Reading the interface of a minibinder for steroid Delta-isomerase

A phenylalanine in a loop near the C-terminus of the target, steroid Delta-isomerase, is the landmark of this site: three side chains of the starting binder gather against it. Neighbouring loops and a helix bearing several small side chains supply much of the remaining surface.

Target sequence: MPDHVHMKNVLRRYVELFNAGDPAAVADLYADDAVIEDPVGKPPVTGRAAIEEFYTAAMSSGVRLALVGEPRASYADRAAMAFTARLPGLLIEGIEVMTFDEDGRVARMEAFWGPDDFGHPTGE

Starting binder, 91 residues: SAEFYKRQLDKAFNRFKDAGVEDVPLIFGGKEVKADLVTGSRYFFIGVAGRVVESLEKELGPNFPEEIFMKVLDKELDKALDKAIEEHRAQ

A model of the two together, with the target as the first chain:
Amino acid sequence: MPDHVHMKNVLRRYVELFNAGDPAAVADLYADDAVIEDPVGKPPVTGRAAIEEFYTAAMSSGVRLALVGEPRASYADRAAMAFTARLPGLLIEGIEVMTFDEDGRVARMEAFWGPDDFGHPTGE
Amino acid sequence: SAEFYKRQLDKAFNRFKDAGVEDVPLIFGGKEVKADLVTGSRYFFIGVAGRVVESLEKELGPNFPEEIFMKVLDKELDKALDKAIEEHRAQ
């Protein structure tokens, strides 16, 4: 069954690679036909080229990702993390779930956040 | 404030959509990049917000009131959208 150590490590690596500012490296974690829903409820992003473009756009904002606690996995092919996306003075809090294929690549990513998850991080 | 941020996200999306902008211009590493309407309008807005934070921190220090941030962001987003749409139409 899925190796949940691998899945947790991919979530940690995802955060590290995102913060390194390399959209191609983040995209390499994904299967060629993978799907992103970010946030869930907005049109999905499908396929390698669109995913790389998605991360290029995300990184253009200057936002930094951080884990909140440790990634979690269970007995299936998915792992999840709580995260923050932070700029000075702007904070977004969310949850991200990655579903893996049999080769250990990310087949689907779902991010849960909405307008009420924005905040001003100066201790409020 | 959640309603404010929802309105700003929706404003960016609707302004580009109504102007017929299908590829939103963003800046990455000093170069212009393009993103689809949904992703692009989101990160256009977030980029403006980041620049407003930098400006307010320099002027008022790191603990500026959220009310001031919201007022400045609303105004600066309108300015940035006006400029981006005008540049699109000039093409």
């Amino acid at each position: 069954m899925p190796d949940h150590v691998h899945m947790k490590n991919v979530l940690r690596r995802y955060v590290e690679l995102f913060n390194a500012g390399d959209p191609a490296a983040v995209a390499d974690l994904y299967a060629d036909d993978a799907v992103i829903e970010d946030p869930v409820g907005k049109p999905p992003v499908t396929g390698r080229a669109a995913i790389e473009e998605f991360y290029t756009a995300a990184m253009s904002s200057g936002v930094r990702l951080a884990l909140v606690g440790e990634p979690r996995a269970s007995y299936a092919d998915r792992a999840a993390m709580a995260f923050t996306a932070r700029l000075p003075g702007l904070l977004i809090e969310g949850i991200e779930v990655m579903t893996f294929d049999e080769d250990g690549r990310v087949a689907r990513m779902e991010a849960f956040w909405g307008p009420d998850d924005f905040g001003h991080p100066t201790g409020e | 404030s959640a309603e404010f941020y929802k309105r700003q996200l929706d404003k960016a999306f609707n302004r580009f959509k109504d102007a017929g902008v299908e590829d939103v211009p963003l800046i990455f590493g000093g170069k212009e990049v393009k993103a689809d309407l949904v992703t692009g309008s989101r990160y256009f807005f977030i980029g403006v917000a980041g620049r407003v934070v930098e400006s307010l921190e320099k002027e008022l220090g790191p603990n500026f009131p959220e009310e001031i941030f919201m007022k400045v962001l609303d105004k600066e987003l309108d300015k940035a959208l006006d400029k981006a749409i005008e540049e699109h139409r000039a093409q």

The structures here are computed, and each effect on binding is a judgement drawn from how the modelled interface is rated, with nothing measured. Every candidate is made from and compared with the parent, the best design so far, and its edits are carried forward only where stated.

1. Problem: What follows from changing Leu26 to Ser in the binder's first strand? Solution: The candidate is predicted to bind more weakly. Leu26 rests against Ala57 on the target helix, whereas the serine version has no reliable placement on the target. A short, polar side chain probably covers this nonpolar spot poorly.

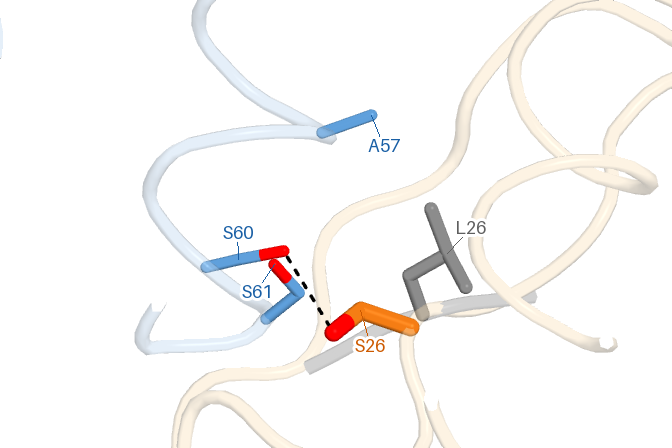
Leu26 to Ser, with the old side chain gray, the new one orange, and target Ala57, Ser60 and Ser61 blue. Throughout, dashed lines are the polar contacts of just the one model drawn; the text follows the consensus of the predictions, so the two can differ.

2. Problem: How does Leu9 to Met, in the binder's first helix, fare? Solution: Predicted binding is about the same, and the parent stays. Methionine keeps leucine's contact with target Phe118 and also reaches target Trp113. Elsewhere, binder Asp36 now lies near target Glu53, and these like charges may offset the added packing.

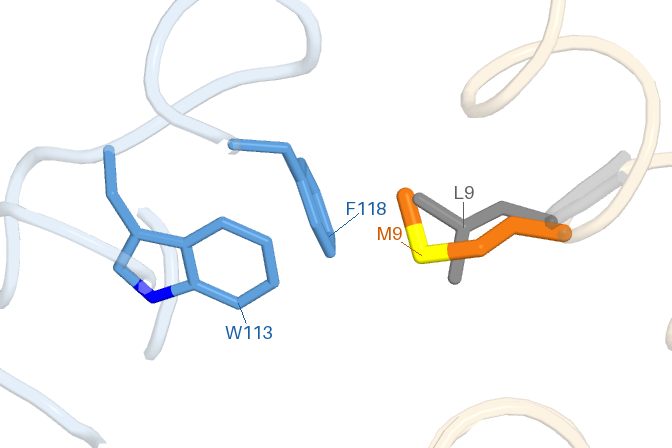
Leu9 to Met beside target Trp113 and Phe118.

3. Problem: What if the binder's second helix takes both Tyr43 to Phe and Val53 to Met? Solution: The result is a predicted loss. In the parent, Tyr43 lies across target Ala57, Ala58 and Ser61, while Val53 meets target Pro88 and Gly89. The candidate's position is uncertain, and this pairing cannot separate the missing hydroxyl from the longer side chain.

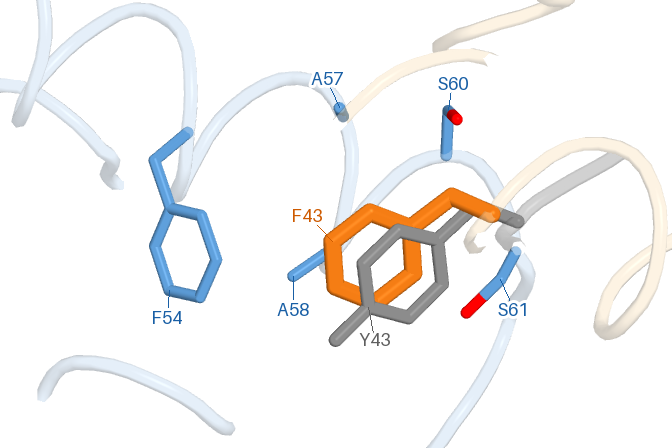
Tyr43 to Phe among target Phe54, Ala57, Ala58, Ser60 and Ser61.

4. Problem: Does Pro62 to Leu, in a binder loop, make a difference? Solution: Predicted binding is far weaker. Pro62 has no lasting contact with the target and the candidate cannot be placed with confidence, so contacts do not explain this. Proline's rigid ring may help shape the turn between the second and third helices.

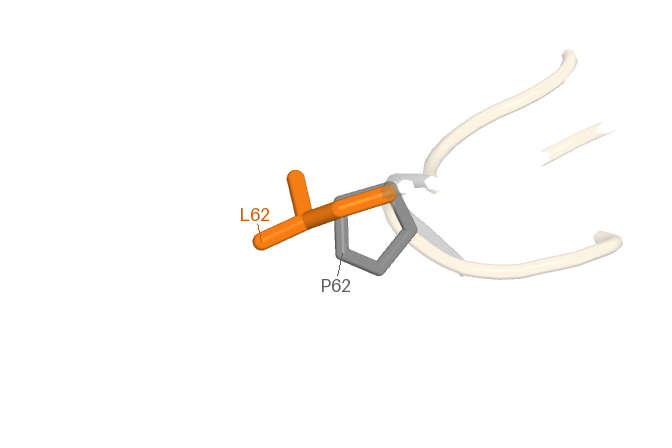
Pro62 to Leu laid onto the parent's pose, with no target residue near enough to draw.

5. Problem: What does Tyr5 to Asn do in the binder's first helix? Solution: This is expected to be a weaker binder. Tyr5 leans on target Phe118, and with asparagine no dependable arrangement emerges. A small amide probably cannot replace the packing of one aromatic side chain against another.

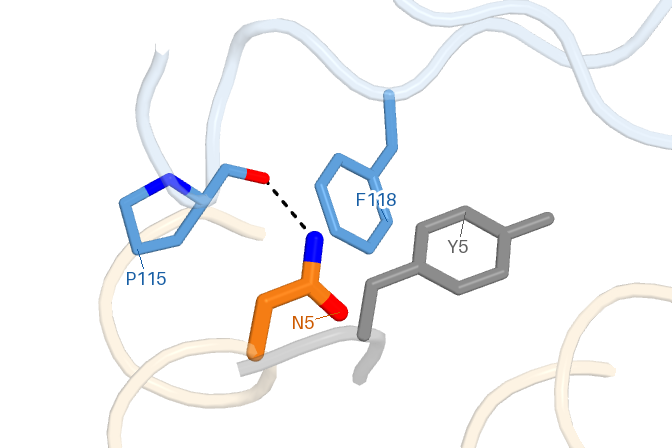
Tyr5 to Asn near target Pro115 and Phe118.

6. Problem: How does the binder respond to Ala2 to Ser in its first helix with Arg42 to Met in its second? Solution: It is predicted to bind more weakly. The parent's Ala2 touches target Asp116, while its Arg42 hydrogen-bonds to the backbone of target Asp38 and lies against target Trp113. The new complex is poorly defined, and either edit could be responsible.

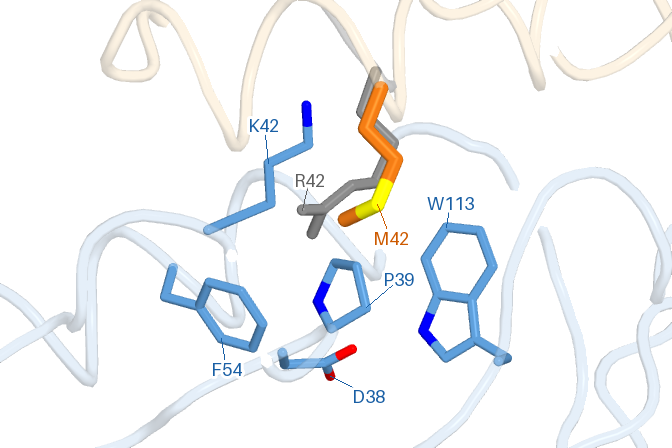
Arg42 to Met with target Asp38, Pro39, Lys42, Phe54 and Trp113.

7. Problem: And what of binder Arg42 to Met alone? Solution: This too is a predicted loss, with no trustworthy pose, so the serine is not needed for a decline. Methionine is long enough that it might pack against target Trp113, but it cannot donate a hydrogen bond to the target's Asp38 backbone, a likely cost.

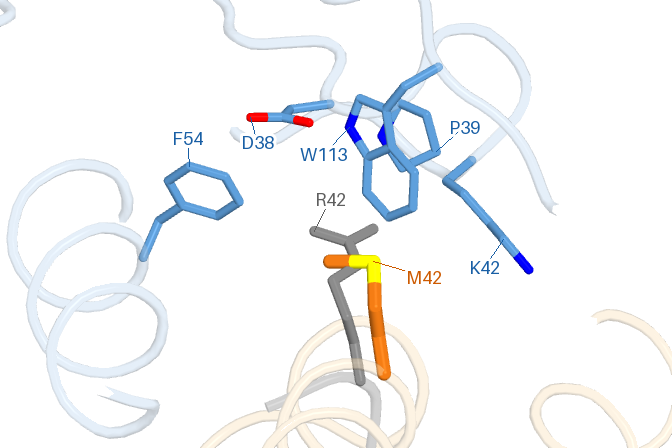
Arg42 to Met near target Asp38, Pro39 and Trp113.

8. Problem: What happens with binder Tyr43 to Phe by itself? Solution: Predicted binding is weaker. The ring that covers target Ala57, Ala58 and Ser61 remains, yet the placement becomes uncertain. The hydroxyl therefore seems to matter, although the parent's contacts show no hydrogen bond to the target that would explain why.

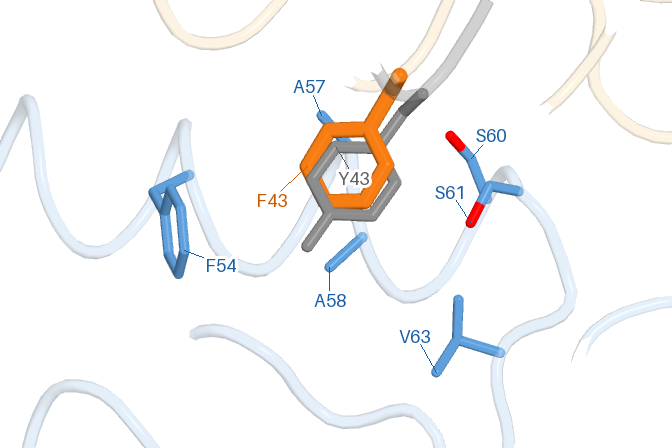
Tyr43 to Phe beside target Phe54, Ala57, Ala58, Ser61 and Val63.

9. Problem: How does Leu26 to Tyr suit the binder's first strand? Solution: It brings a large predicted loss. Leucine's fit against target Ala57 gives way to an unsettled complex. Taken with the serine candidate, this suggests a space suited to a medium nonpolar side chain, which a phenol ring may overfill.

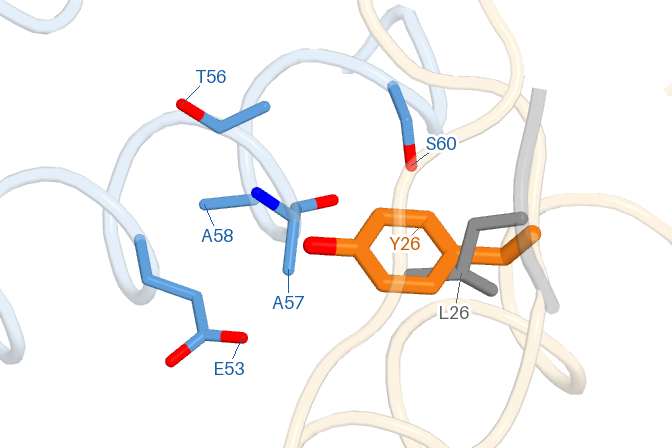
Leu26 to Tyr laid onto the parent's pose, near target Glu53, Thr56, Ala57, Ala58 and Ser60.

10. Problem: What comes of pairing binder edits Tyr5 to Trp and Tyr43 to Met? Solution: The candidate is expected to be a far weaker binder. It alters the partners of both target Phe118 and the target helix around Ala57, and has no clear binding position. A bulkier ring at one place, a missing ring at the other, or both may be to blame.

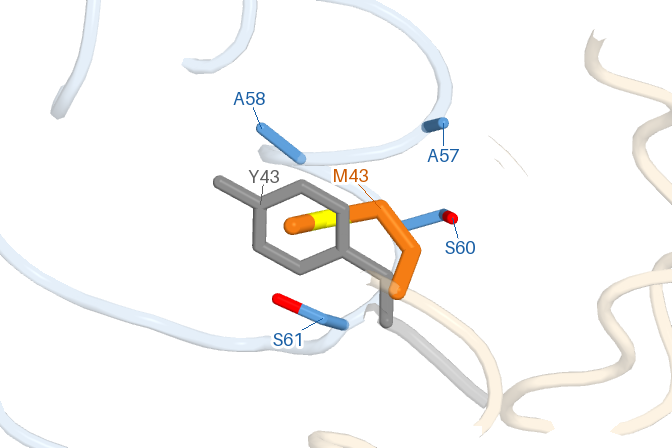
Tyr43 to Met with target Ala57, Ala58, Ser60 and Ser61.

11. Problem: What about Tyr43 to Ala together with Glu66 to Ala, in the binder's second and third helices? Solution: Predicted binding is weaker. Tyr43 covers part of the target helix and Glu66 rests on target His120, but the candidate's contacts cannot be read reliably. Two methyl groups probably offer too little surface, though neither edit is isolated.

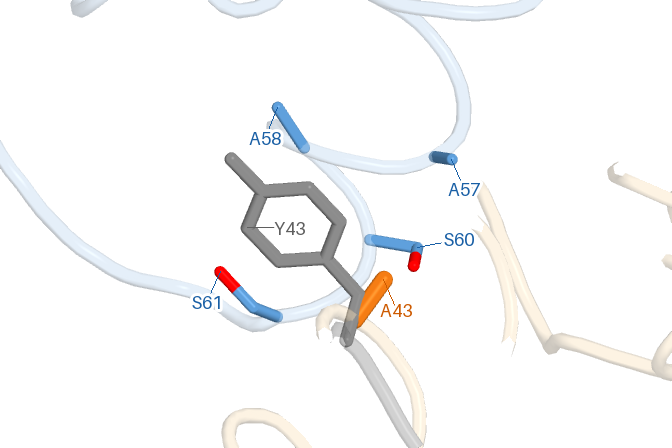
Tyr43 to Ala beside target Ala57, Ala58, Ser60 and Ser61.

12. Problem: How do Val33 to Lys, in the binder's second strand, and Phe64 to Met, in a loop, fare together? Solution: They give a large predicted loss. Val33 meets target Thr56 and Phe64 meets target His120 in the parent, while the candidate finds no convincing pose. A long, charged side chain in a snug spot could contribute, as could losing the ring.

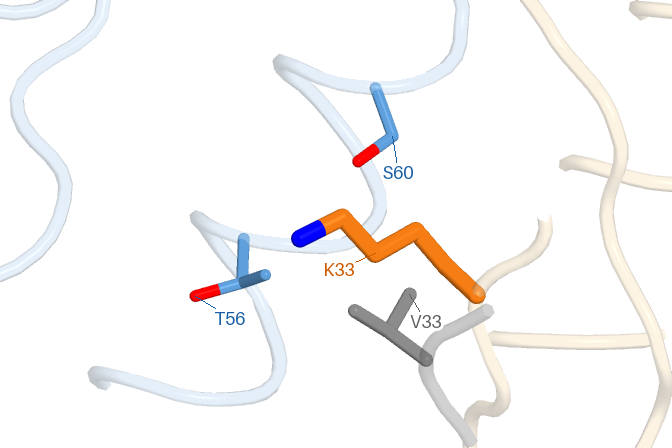
Val33 to Lys near target Thr56 and Ser60.

13. Problem: What if binder Ala2 to Ser is combined with Arg42 to Lys? Solution: The candidate is predicted to bind more weakly. Its placement is too doubtful to confirm the parent's contacts with target Asp116, Asp38 and Trp113. Lysine keeps the charge but lacks arginine's flat, hydrogen-bonding guanidinium group, which may matter, although the serine could also contribute.

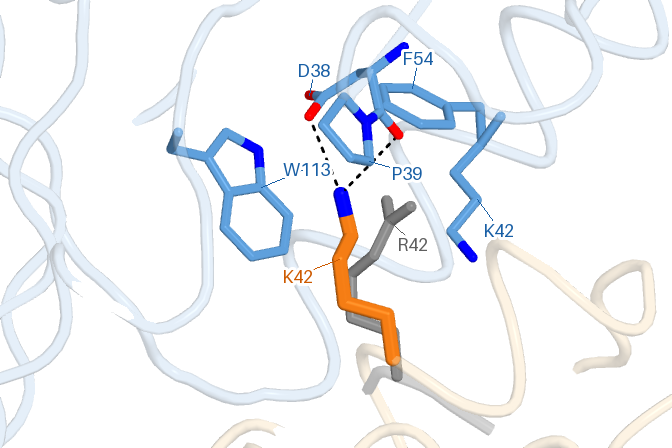
Arg42 to Lys with target Asp38, Pro39, Lys42, Phe54 and Trp113.

14. Problem: What do Asp23 to Arg and Asp36 to Pro do in the binder's first and second strands? Solution: They give a large predicted gain, and this candidate becomes the parent. Neither aspartate holds a consistent target contact, whereas Arg23 forms a salt bridge with target Glu53 and Pro36 packs against that same residue. Removing two negative charges and adding a positive one plausibly suits the glutamate, with the credit belonging to the pair.

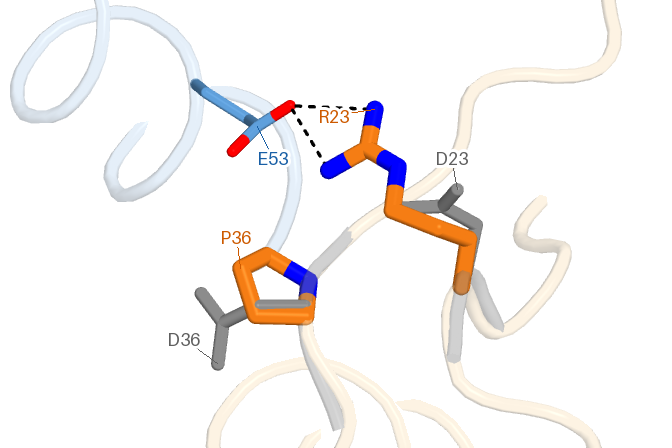
Asp23 to Arg and Asp36 to Pro around target Glu53.

15. Problem: On this parent, how does binder Leu26 to Lys fare? Solution: Predicted binding is far weaker. Where leucine sits on target Ala57, lysine leaves the complex ill defined, perhaps because its charge is costly to bury. Small polar, aromatic and charged replacements all fall short of leucine.

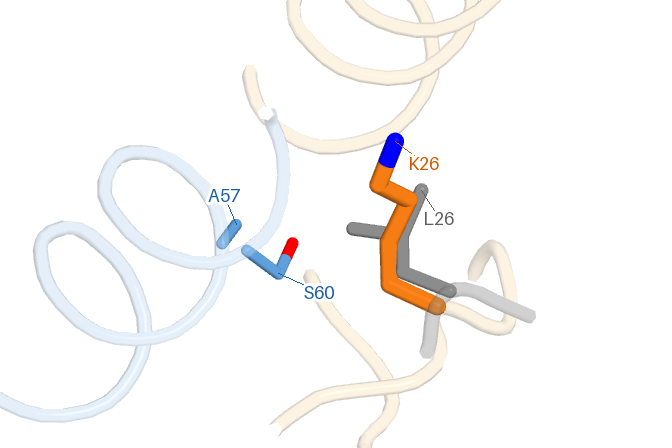
Leu26 to Lys beside target Ala57 and Ser60.

16. Problem: What is the effect of Val33 to Leu in the binder's second strand? Solution: This is expected to be a far weaker binder. Both side chains pack against target Thr56, so the contacts do not account for it. Valine's compact, beta-branched shape may better suit the strand and the available space.

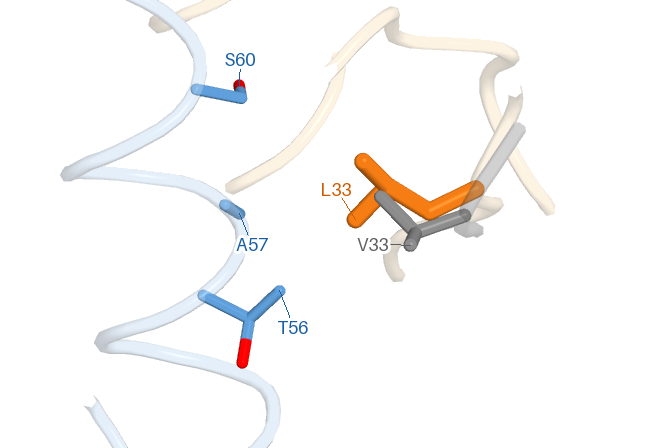
Val33 to Leu with target Thr56, Ala57 and Ser60.

17. Problem: How do Arg23 to His and Lys34 to Arg affect the binder's strands at the interface? Solution: The outcome is a predicted loss. His23 gives up the salt bridge to target Glu53, while binder residue 34 only grazes that glutamate as either lysine or arginine. Histidine is shorter and mostly uncharged, making the lost bridge the likelier cause, though it is not tested alone.

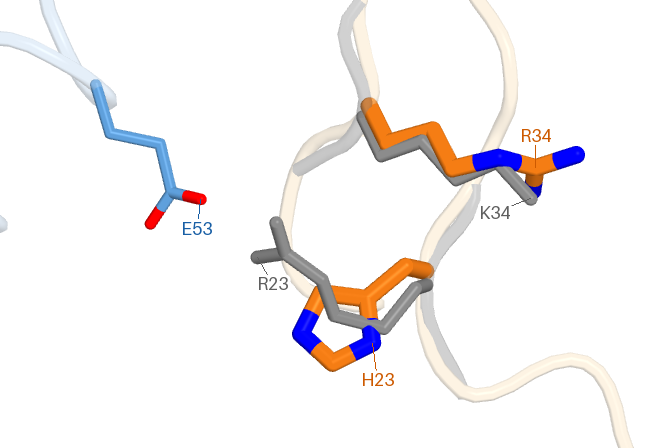
Arg23 to His and Lys34 to Arg near target Glu53.

18. Problem: What follows from Gly29 to Lys in the loop between the binder's strands? Solution: The candidate is predicted to bind more tightly and becomes the parent. Gly29 has no regular partner on the target, but Lys29 hydrogen-bonds to the backbone of target Gly21. Its reach appears to add a polar contact at the edge of the site.

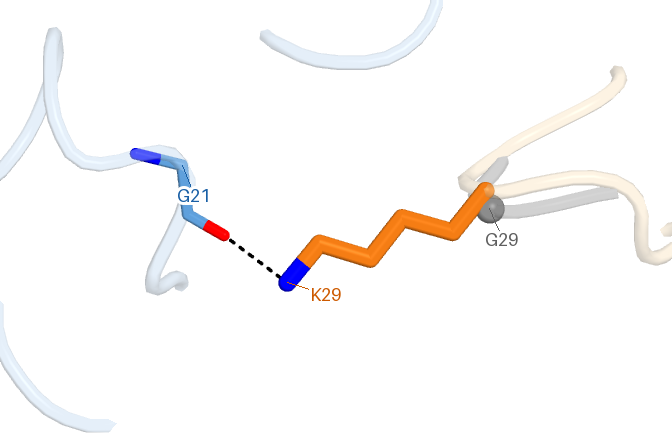
Gly29 to Lys beside target Gly21.

19. Problem: What does Val53 to Gly do in the binder's second helix? Solution: Predicted binding is stronger, and the edit is kept. Valine presses on target Pro88 and Gly89, while glycine only brushes Pro88. Elsewhere, binder Leu9, Ile46 and Phe64 gain contacts with target Pro115, Phe118 and Gly89, respectively. Removing the side chain may let the binder settle closer.

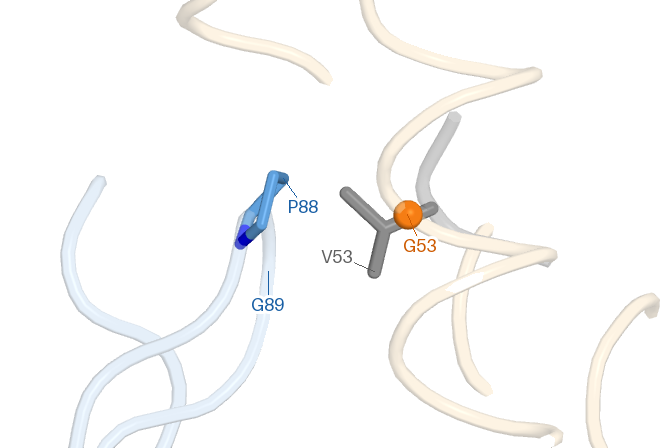
Val53 to Gly near target Pro88 and Gly89.

This last candidate is the best overall and is predicted to bind far more tightly than the start, with a confidently modelled interface. It carries Asp23 to Arg, Gly29 to Lys, Asp36 to Pro and Val53 to Gly.

Final sequence: SAEFYKRQLDKAFNRFKDAGVERVPLIFKGKEVKAPLVTGSRYFFIGVAGRVGESLEKELGPNFPEEIFMKVLDKELDKALDKAIEEHRAQ

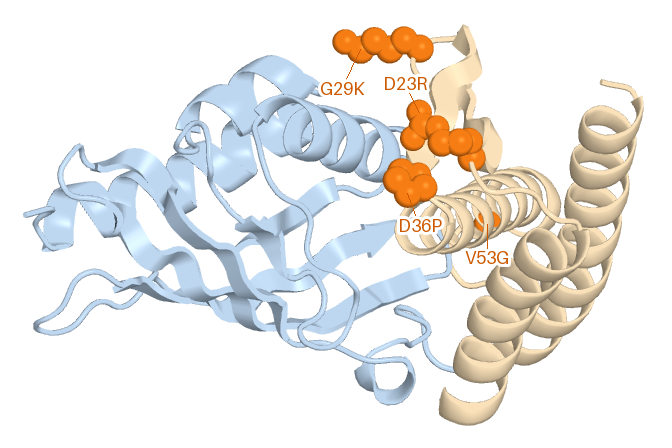
The whole final complex, with the target pale blue, the binder pale orange, and side chains that differ from the start as orange spheres.

Along the target helix from Thr56 to Ser61, the predictions favor closely fitted packing by binder Leu26, Val33 and Tyr43, hydroxyl included, with the untested Phe28 alongside. Around target Phe118, they favor an aromatic residue such as binder Tyr5 and a nonpolar leucine or methionine at binder position 9. Binder Arg42 links the target's Asp38 backbone and Trp113, while binder Phe64, Glu66 and Phe69 gather around target His120.

The predictions also favor binder Arg23 with Pro36 in place of acidic residues near target Glu53, a long hydrogen-bond donor at binder position 29, and minimal bulk at binder position 53, facing target Pro88. Within the binder, they argue against polar or bulky replacements for Leu26, enlarging Val33, trimming Tyr5 or Tyr43, exchanging Arg42, and treating Pro62 as free to change merely because it lies away from the target.